The target is the microcompartment protein PduM from Gammaproteobacteria.

Target sequence: MNQQTSTQIFVNGECANVQVKDLILGINHLMTQIEKPQLITVIRVILPDPFLLKALFSFDVSLPAIQTLFDAIAIGIKIELVVHRQLLPMLSVDSLVSLPVEITDHKGLPVEPITSSIIDYSDVALLEHCWLLTVDKPLVTYLAREHIQRHKISFITKKGGLANALGKNRWLRRRHTEN

Starting binder: SLIEERKQKYLDELVAAVKYGSKKERRFVGQNLKLLKRVKPDYWRFLSKRIKIAYKEAKEERKRRKETGEN

The two are predicted to dock like this:
Amino acid sequence: MNQQTSTQIFVNGECANVQVKDLILGINHLMTQIEKPQLITVIRVILPDPFLLKALFSFDVSLPAIQTLFDAIAIGIKIELVVHRQLLPMLSVDSLVSLPVEITDHKGLPVEPITSSIIDYSDVALLEHCWLLTVDKPLVTYLAREHIQRHKISFITKKGGLANALGKNRWLRRRHTEN
Amino acid sequence: SLIEERKQKYLDELVAAVKYGSKKERRFVGQNLKLLKRVKPDYWRFLSKRIKIAYKEAKEERKRRKETGEN
């Protein structure tokens, strides 16, 4: 019987792994739930749902969880989001570059934004084994495409199913059963 | 306090990124300032003043070295 661990926040090195429920009572409360809070430099939000993601990228400070994340940023804590692959299509490059956050998928592959409509070799030369988040229909040069294929880099595709108003019930039912 | 120590460390990190940082690190400074301008404007005003001073100091130091050490 361990009452202290009923809401325990898992820490790996300097990274605190949190869920939405850990963010709703404010940054000060969050810090009391971490064993050595002075050592934490990263808060990693595990598998945020579509509602939290939309609120974050809309700067919806009316939500306590969003306030906590922005308060953490304001004291120099870096924010990482672990986003399920099925939710990656809801991201936009403009939204991602507007916030000081890093994103990976649920298997650890980083999401790298490229804002240019023309993707040449220099844009991808240092990248490997990641997702690219781009503008719609970018022009990709031959050398860039060769590098992308060789180094297991994948484009996030914007299929209409998640961008949309009333199709979300199909996605929600399928996600709940895929585990 | 822990919060005040973190705020000072945060400022020091942003200043270092402005003075000595890579392209990625300077982009990170911009992202932080853009967010804070929108959601914590009083804090943004404080940080941006300090960062602007750091930017001028770095620029003047490079000019001073050029005038006294290389030509």

Every structure and outcome described here came from computation, and none was measured in an experiment.

## Step 1: Y43Q

The swap Y43Q, in the binder's third helix, was predicted to diminish binding. Tyrosine had rested against target A74 and hydrogen-bonded to its backbone. Glutamine kept the bond but lost the packing, and binder K40 and L35 also slipped off target A74 and I73, respectively. In this design, the ring may have helped seat its neighbours.

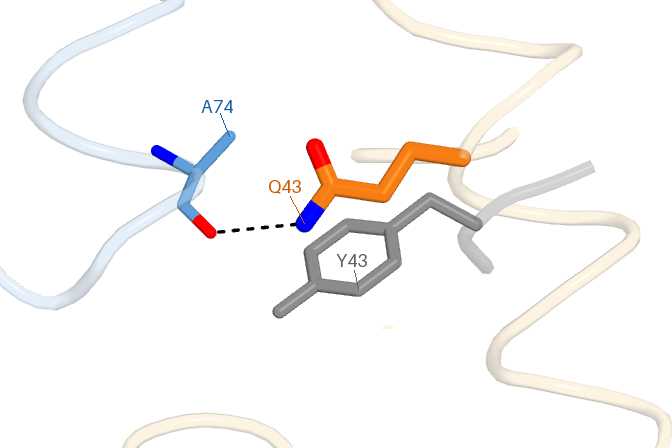
Y43Q beside target A74, with the old side chain in gray, the new one in orange and the target in blue. Only one of the repeated predictions is pictured each time, with dashes for its possible hydrogen bonds; the text counts only contacts that most of the models share.

## Step 2: V39D

With V39D in the second helix, the modelled interaction got much weaker. Valine had lain against target V61 and F70. Aspartate still reached F70, but it brought a negative charge onto a greasy surface and close to target D71, so repulsion was a likely cost.

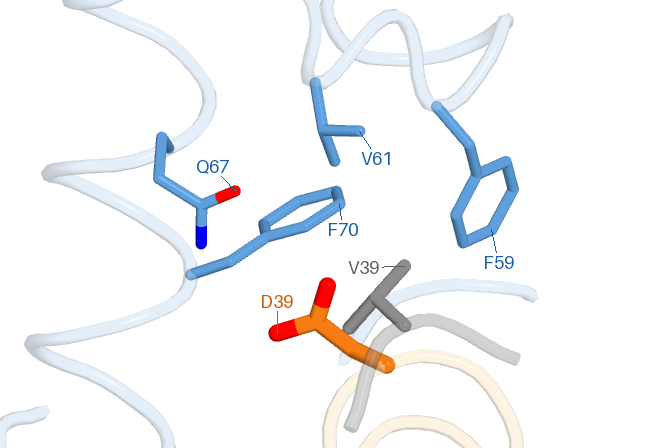
V39D with target F59, V61, Q67 and F70.

## Step 3: R6Q, Q31K and K40L

A binder carrying R6Q, Q31K and K40L was predicted to bind far more weakly. All three original side chains had made polar links to the target: R6 to the backbone of P37 and I40, Q31 to the backbone of V97 and L99, and K40 to the carboxylate of D71. The variant could not be placed reliably, and no single swap could be blamed.

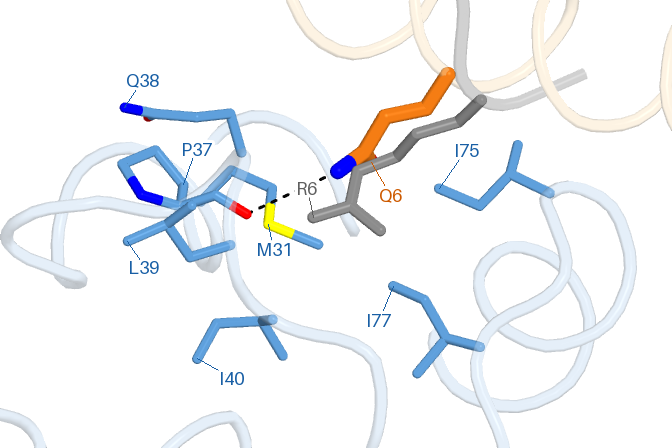
R6Q with target residues including P37, I40, I75 and I77.

## Step 4: R38S, K40N and Y43V

Together, R38S, K40N and Y43V were predicted to diminish binding sharply. Binder R38 had leaned on target F59, K40 had paired with D71, and Y43 had covered A74. Shorter side chains might have fallen short of these partners, but the modelled complex was too uncertain to tell.

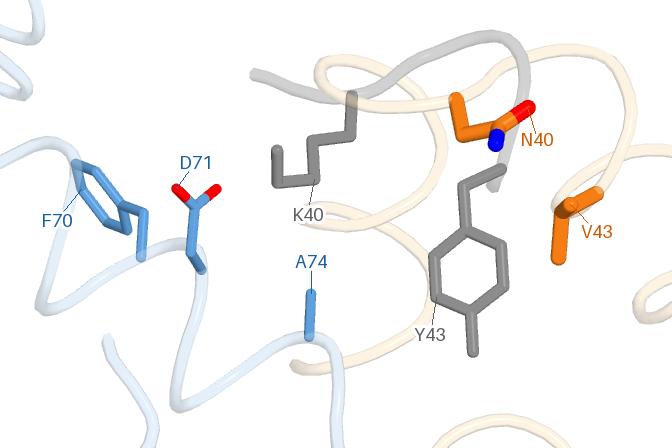
K40N and Y43V near target F70, D71 and A74.

## Step 5: I3K

I3K, in the first helix, was predicted to boost binding, and it was carried into the best design so far. Lysine packed against target I75 as isoleucine had, presumably using the hydrocarbon part of its side chain. Farther along the helix, binder E13 gained a salt bridge to target K78. That may have been the benefit, though the local contacts did not explain how it arose.

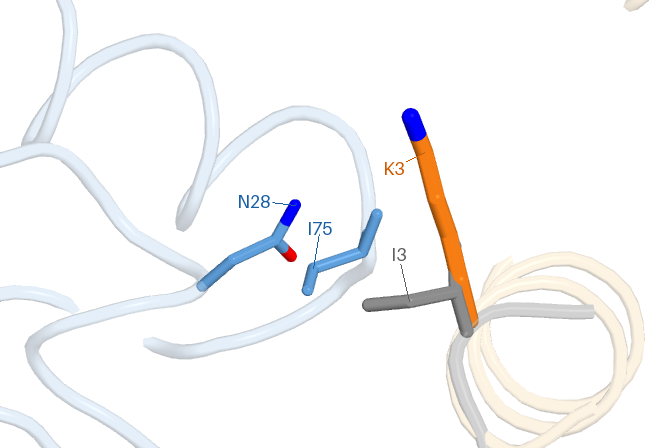
I3K with target N28 and I75.

## Step 6: Y10D

Y10D made the modelled interaction far weaker, with no dependable binding pose. The binder's tyrosine had hydrogen-bonded to the backbone of target I73 while lying over A74, I75 and G76. Aspartate is short and ordinarily cannot donate a hydrogen bond, so it probably put an unsatisfied charge against this uncharged stretch.

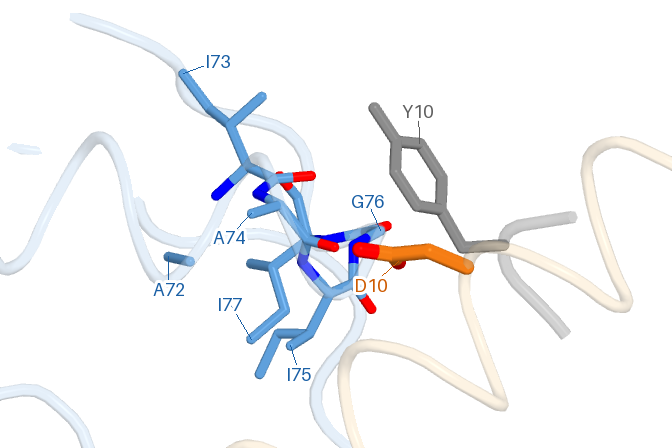
Y10D, laid onto the earlier design's pose, with target A72 through I77.

## Step 7: R38Y

After R38Y in the second helix, the binder was predicted to bind much more weakly. Arginine had packed against target F59, where an aromatic ring might seem a reasonable substitute, yet the variant found no convincing position on the target. The contacts left it open whether charge or flexibility was missed.

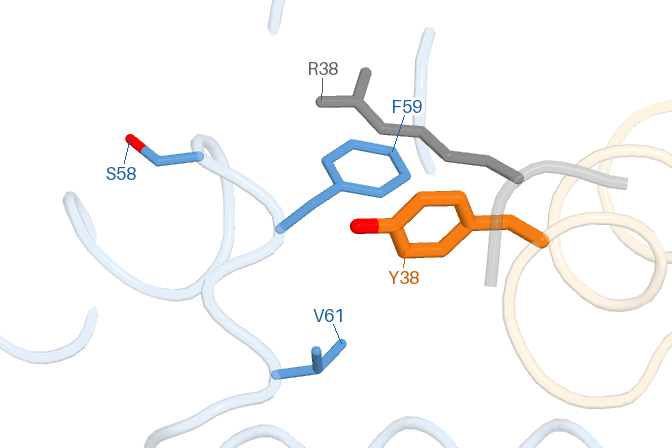
R38Y with target S58, F59 and V61.

## Step 8: F28L

The second-helix swap F28L was predicted to diminish binding greatly. Phenylalanine had spanned target K78 and P100, whereas leucine held no lasting contact, and binder E13 lost its bridge to K78. A flat ring stacks well on proline and on a lysine's carbon chain, and hydrophobicity alone was apparently not enough.

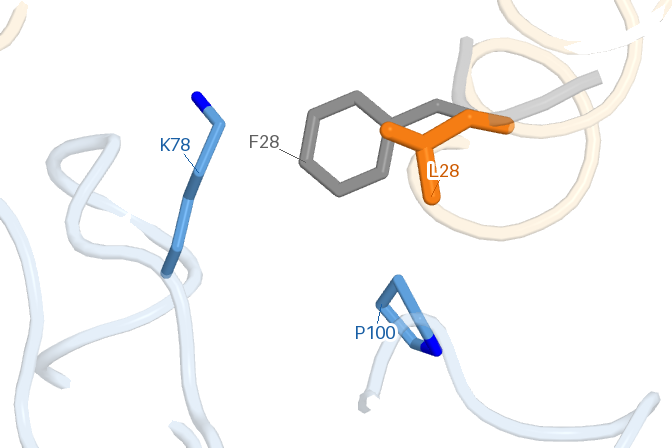
F28L with target K78 and P100.

## Step 9: Y43F

Y43F left predicted binding essentially unchanged and was not kept. Phenylalanine still packed on target A74, though without a hydroxyl it gave up the backbone hydrogen bond. That bond therefore seemed dispensable while a ring remained.

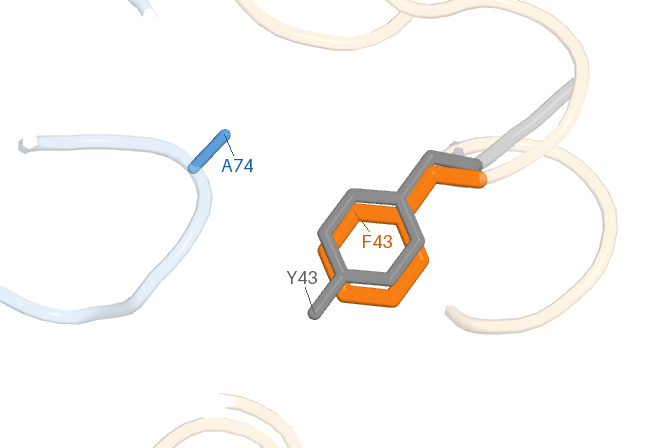
Y43F beside target A74.

## Step 10: R6I

The modelled interaction became much weaker with R6I, and the binder's placement was uncertain. From the first helix, arginine had packed along target I75 and I77 and hydrogen-bonded to the backbone of P37 and I40. Isoleucine offers a greasy surface but neither the reach nor the donors, which probably explained the loss.

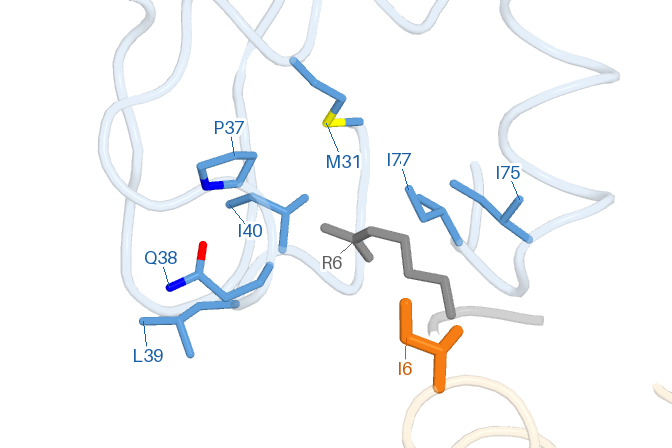
R6I with target residues including P37, I40, I75 and I77.

## Step 11: Y10Q, F28Y and N32T

With Y10Q, F28Y and N32T, the binder was predicted to bind more tightly, and all three swaps entered the best design so far. Q10 kept the hydrogen bond to the backbone of target I73 and still touched G76, but no longer covered A74 or I75. Y28 preserved the ring against target K78 and P100, and T32 packed on P100 as asparagine had. Elsewhere, binder Y43 lost its hydrogen bond to A74.

The contacts did not account for the gain, and no swap could be credited alone. Set beside Y10D, however, the result suggested that position 10 could do without a ring if it kept a neutral donor of sufficient reach.

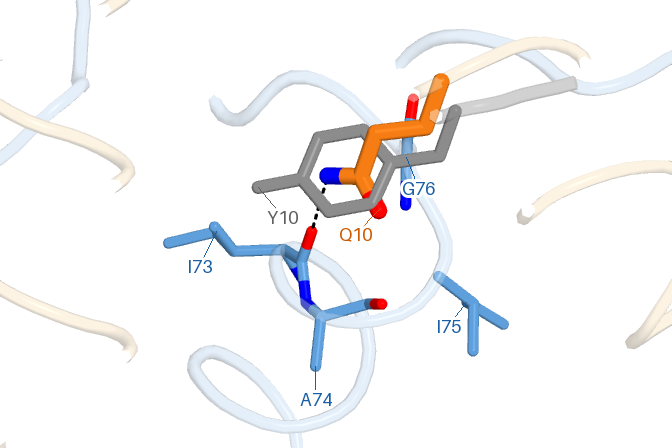
Y10Q with target I73, A74, I75 and G76.

## Step 12: V39Q

V39Q made little difference to the modelled interaction and was set aside. Valine by now touched only target F70, and glutamine did the same. Since a neutral polar side chain was tolerated, the earlier trouble with aspartate more likely came from its charge.

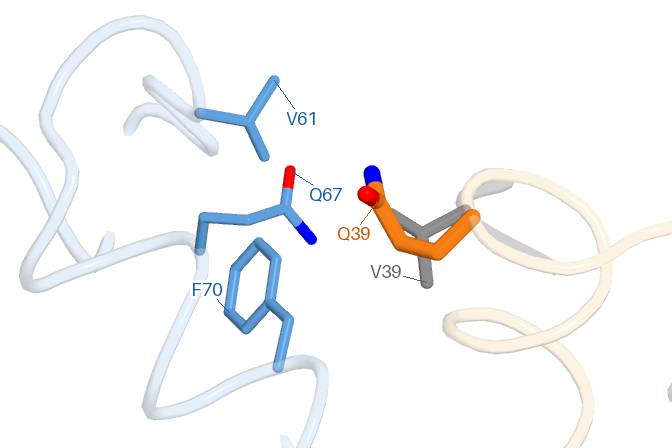
V39Q with target V61, Q67 and F70.

## Step 13: Q31E, L35V and V39A

Predicted binding held steady under Q31E, L35V and V39A, all in the second helix, and they were not adopted. E31 lost the backbone hydrogen bonds to target V97 and L99 but packed along V97 through P100. V35 retained target F59, F70, I73 and P100 while losing L99, A39 still met F70, and binder K34 gained contact with F59. The hydrophobic patch seemed to accept smaller side chains, although gains and losses may have cancelled.

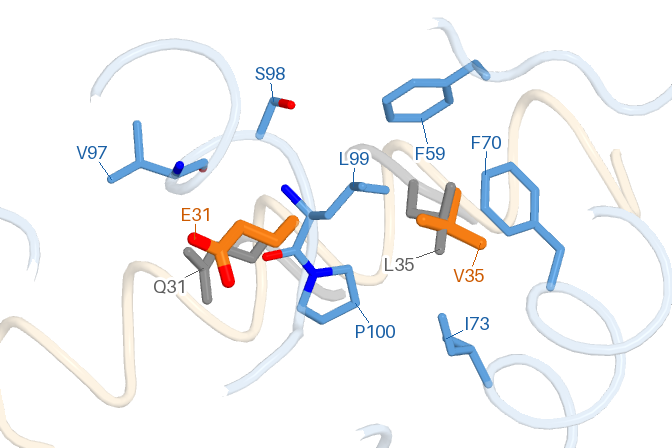
L35V and Q31E with target F59, F70, I73 and V97 through P100.

## Step 14: R6I, L36F and K40F

The combination of R6I, L36F and K40F was predicted to bind far more weakly. I6 touched only target I75, with arginine's backbone bonds gone. F36 added target I73 to its contact with A74, while F40 lay on F70, D71 and A74 in place of the salt bridge. Binder E13 also parted from target K78. The extra packing did not rescue the design, and R6I, already costly alone, was the likeliest culprit.

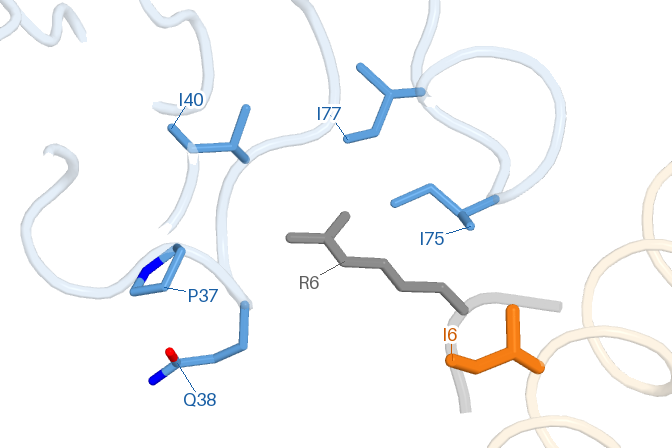
R6I with target P37, Q38, I40, I75 and I77.

## Step 15: Y28K, Q31F and K40D

Introducing Y28K, Q31F and K40D weakened the modelled interaction greatly. K28 left target K78 and P100 for a salt bridge with E102, while binder K24 lost its own bridge to that glutamate, so one pairing merely replaced another. F31 touched target V97 and S98 but could not hydrogen-bond to the backbone. D40, now carrying the same charge as target D71, made no stable contact.

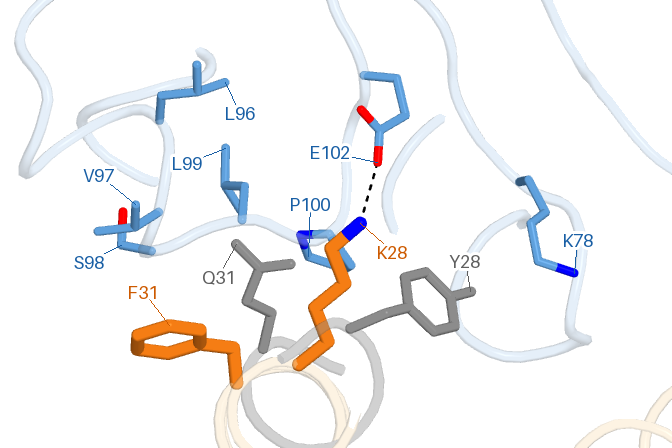
Q31F and Y28K with target K78, L96 through P100, and E102.

## Step 16: Y43Q

Y43Q, tried again on the best design so far, had no appreciable effect on predicted binding and was not retained. Tyrosine now only grazed target A74, and glutamine restored a hydrogen bond to that residue's backbone. Unlike in the first step, there was little ring packing to lose, which may explain the different result.

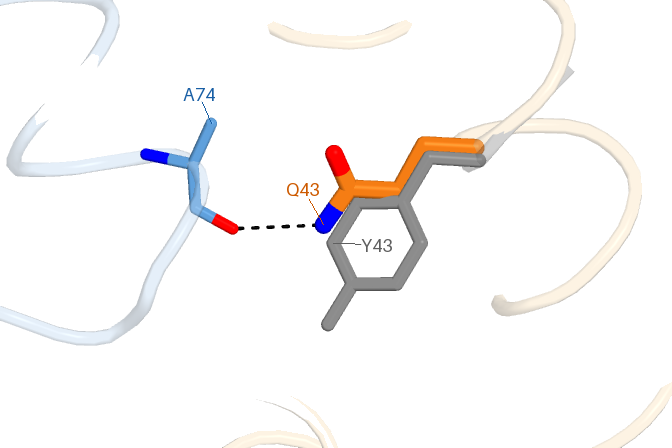
Y43Q beside target A74.

## Step 17: Y28K, Q31F and E67K

Y28K, Q31F and E67K were predicted to diminish binding severely. K28 again took over target E102 from binder K24, and F31 touched only V97. Binder position 67, in the third helix, had no steady contact before or after. Because K40 was left intact this time, the swaps at 28 and 31 probably sufficed for the loss, though their shares could not be separated.

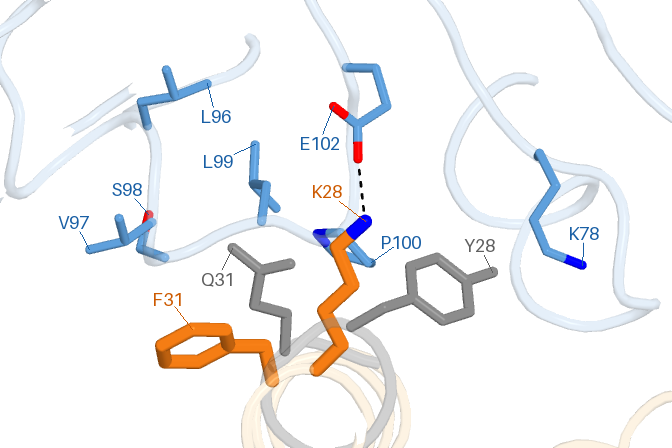
Q31F and Y28K with target K78, L96 through P100, and E102.

## The final design

The best design overall came from step 11 and carried I3K, Y10Q, F28Y and N32T. It was predicted to bind far more tightly than the start, with a confidently modelled interface.

Final binder: SLKEERKQKQLDELVAAVKYGSKKERRYVGQTLKLLKRVKPDYWRFLSKRIKIAYKEAKEERKRRKETGEN

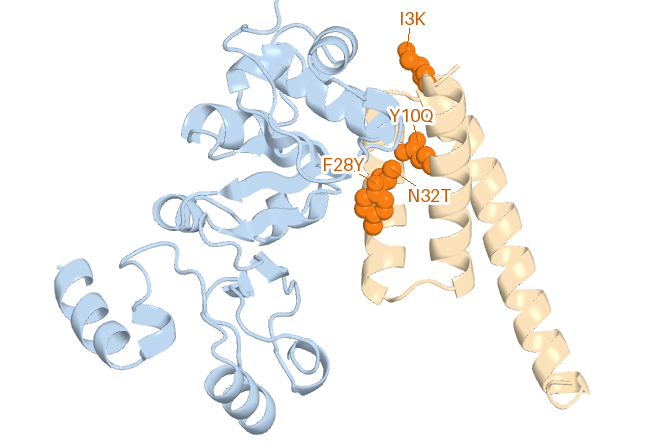
The final complex, with the target in pale blue, the binder in pale orange and the side chains that differ from the start as orange spheres.

## What this target wants

On the binder's first helix, the predictions favor long hydrogen-bond donors that can reach the target's backbone: arginine at 6 for P37 and I40, and glutamine or tyrosine at 10 for I73. Lysine is preferred to isoleucine at 3, beside target I75.

On the second helix, they favor an aromatic ring at 28 against target K78 and P100, and an aliphatic side chain at 35 for the patch formed by F59, F70 and I73. Arginine at 38 is worth keeping against F59. Glutamine suits 31, although its backbone bonds could be lost in one combination without a net cost. Position 39 accepts several uncharged residues, and the need for a ring at 43 depends on the surrounding design.

The favored charges complement the target's, with binder E13 facing K78, K24 facing E102 and E112, and K40 facing D71, though none was changed on its own. The predictions argue against aspartate at 10 or 39, a non-aromatic residue at 28, tyrosine at 38, and trading R6's backbone hydrogen bonds for hydrophobic packing.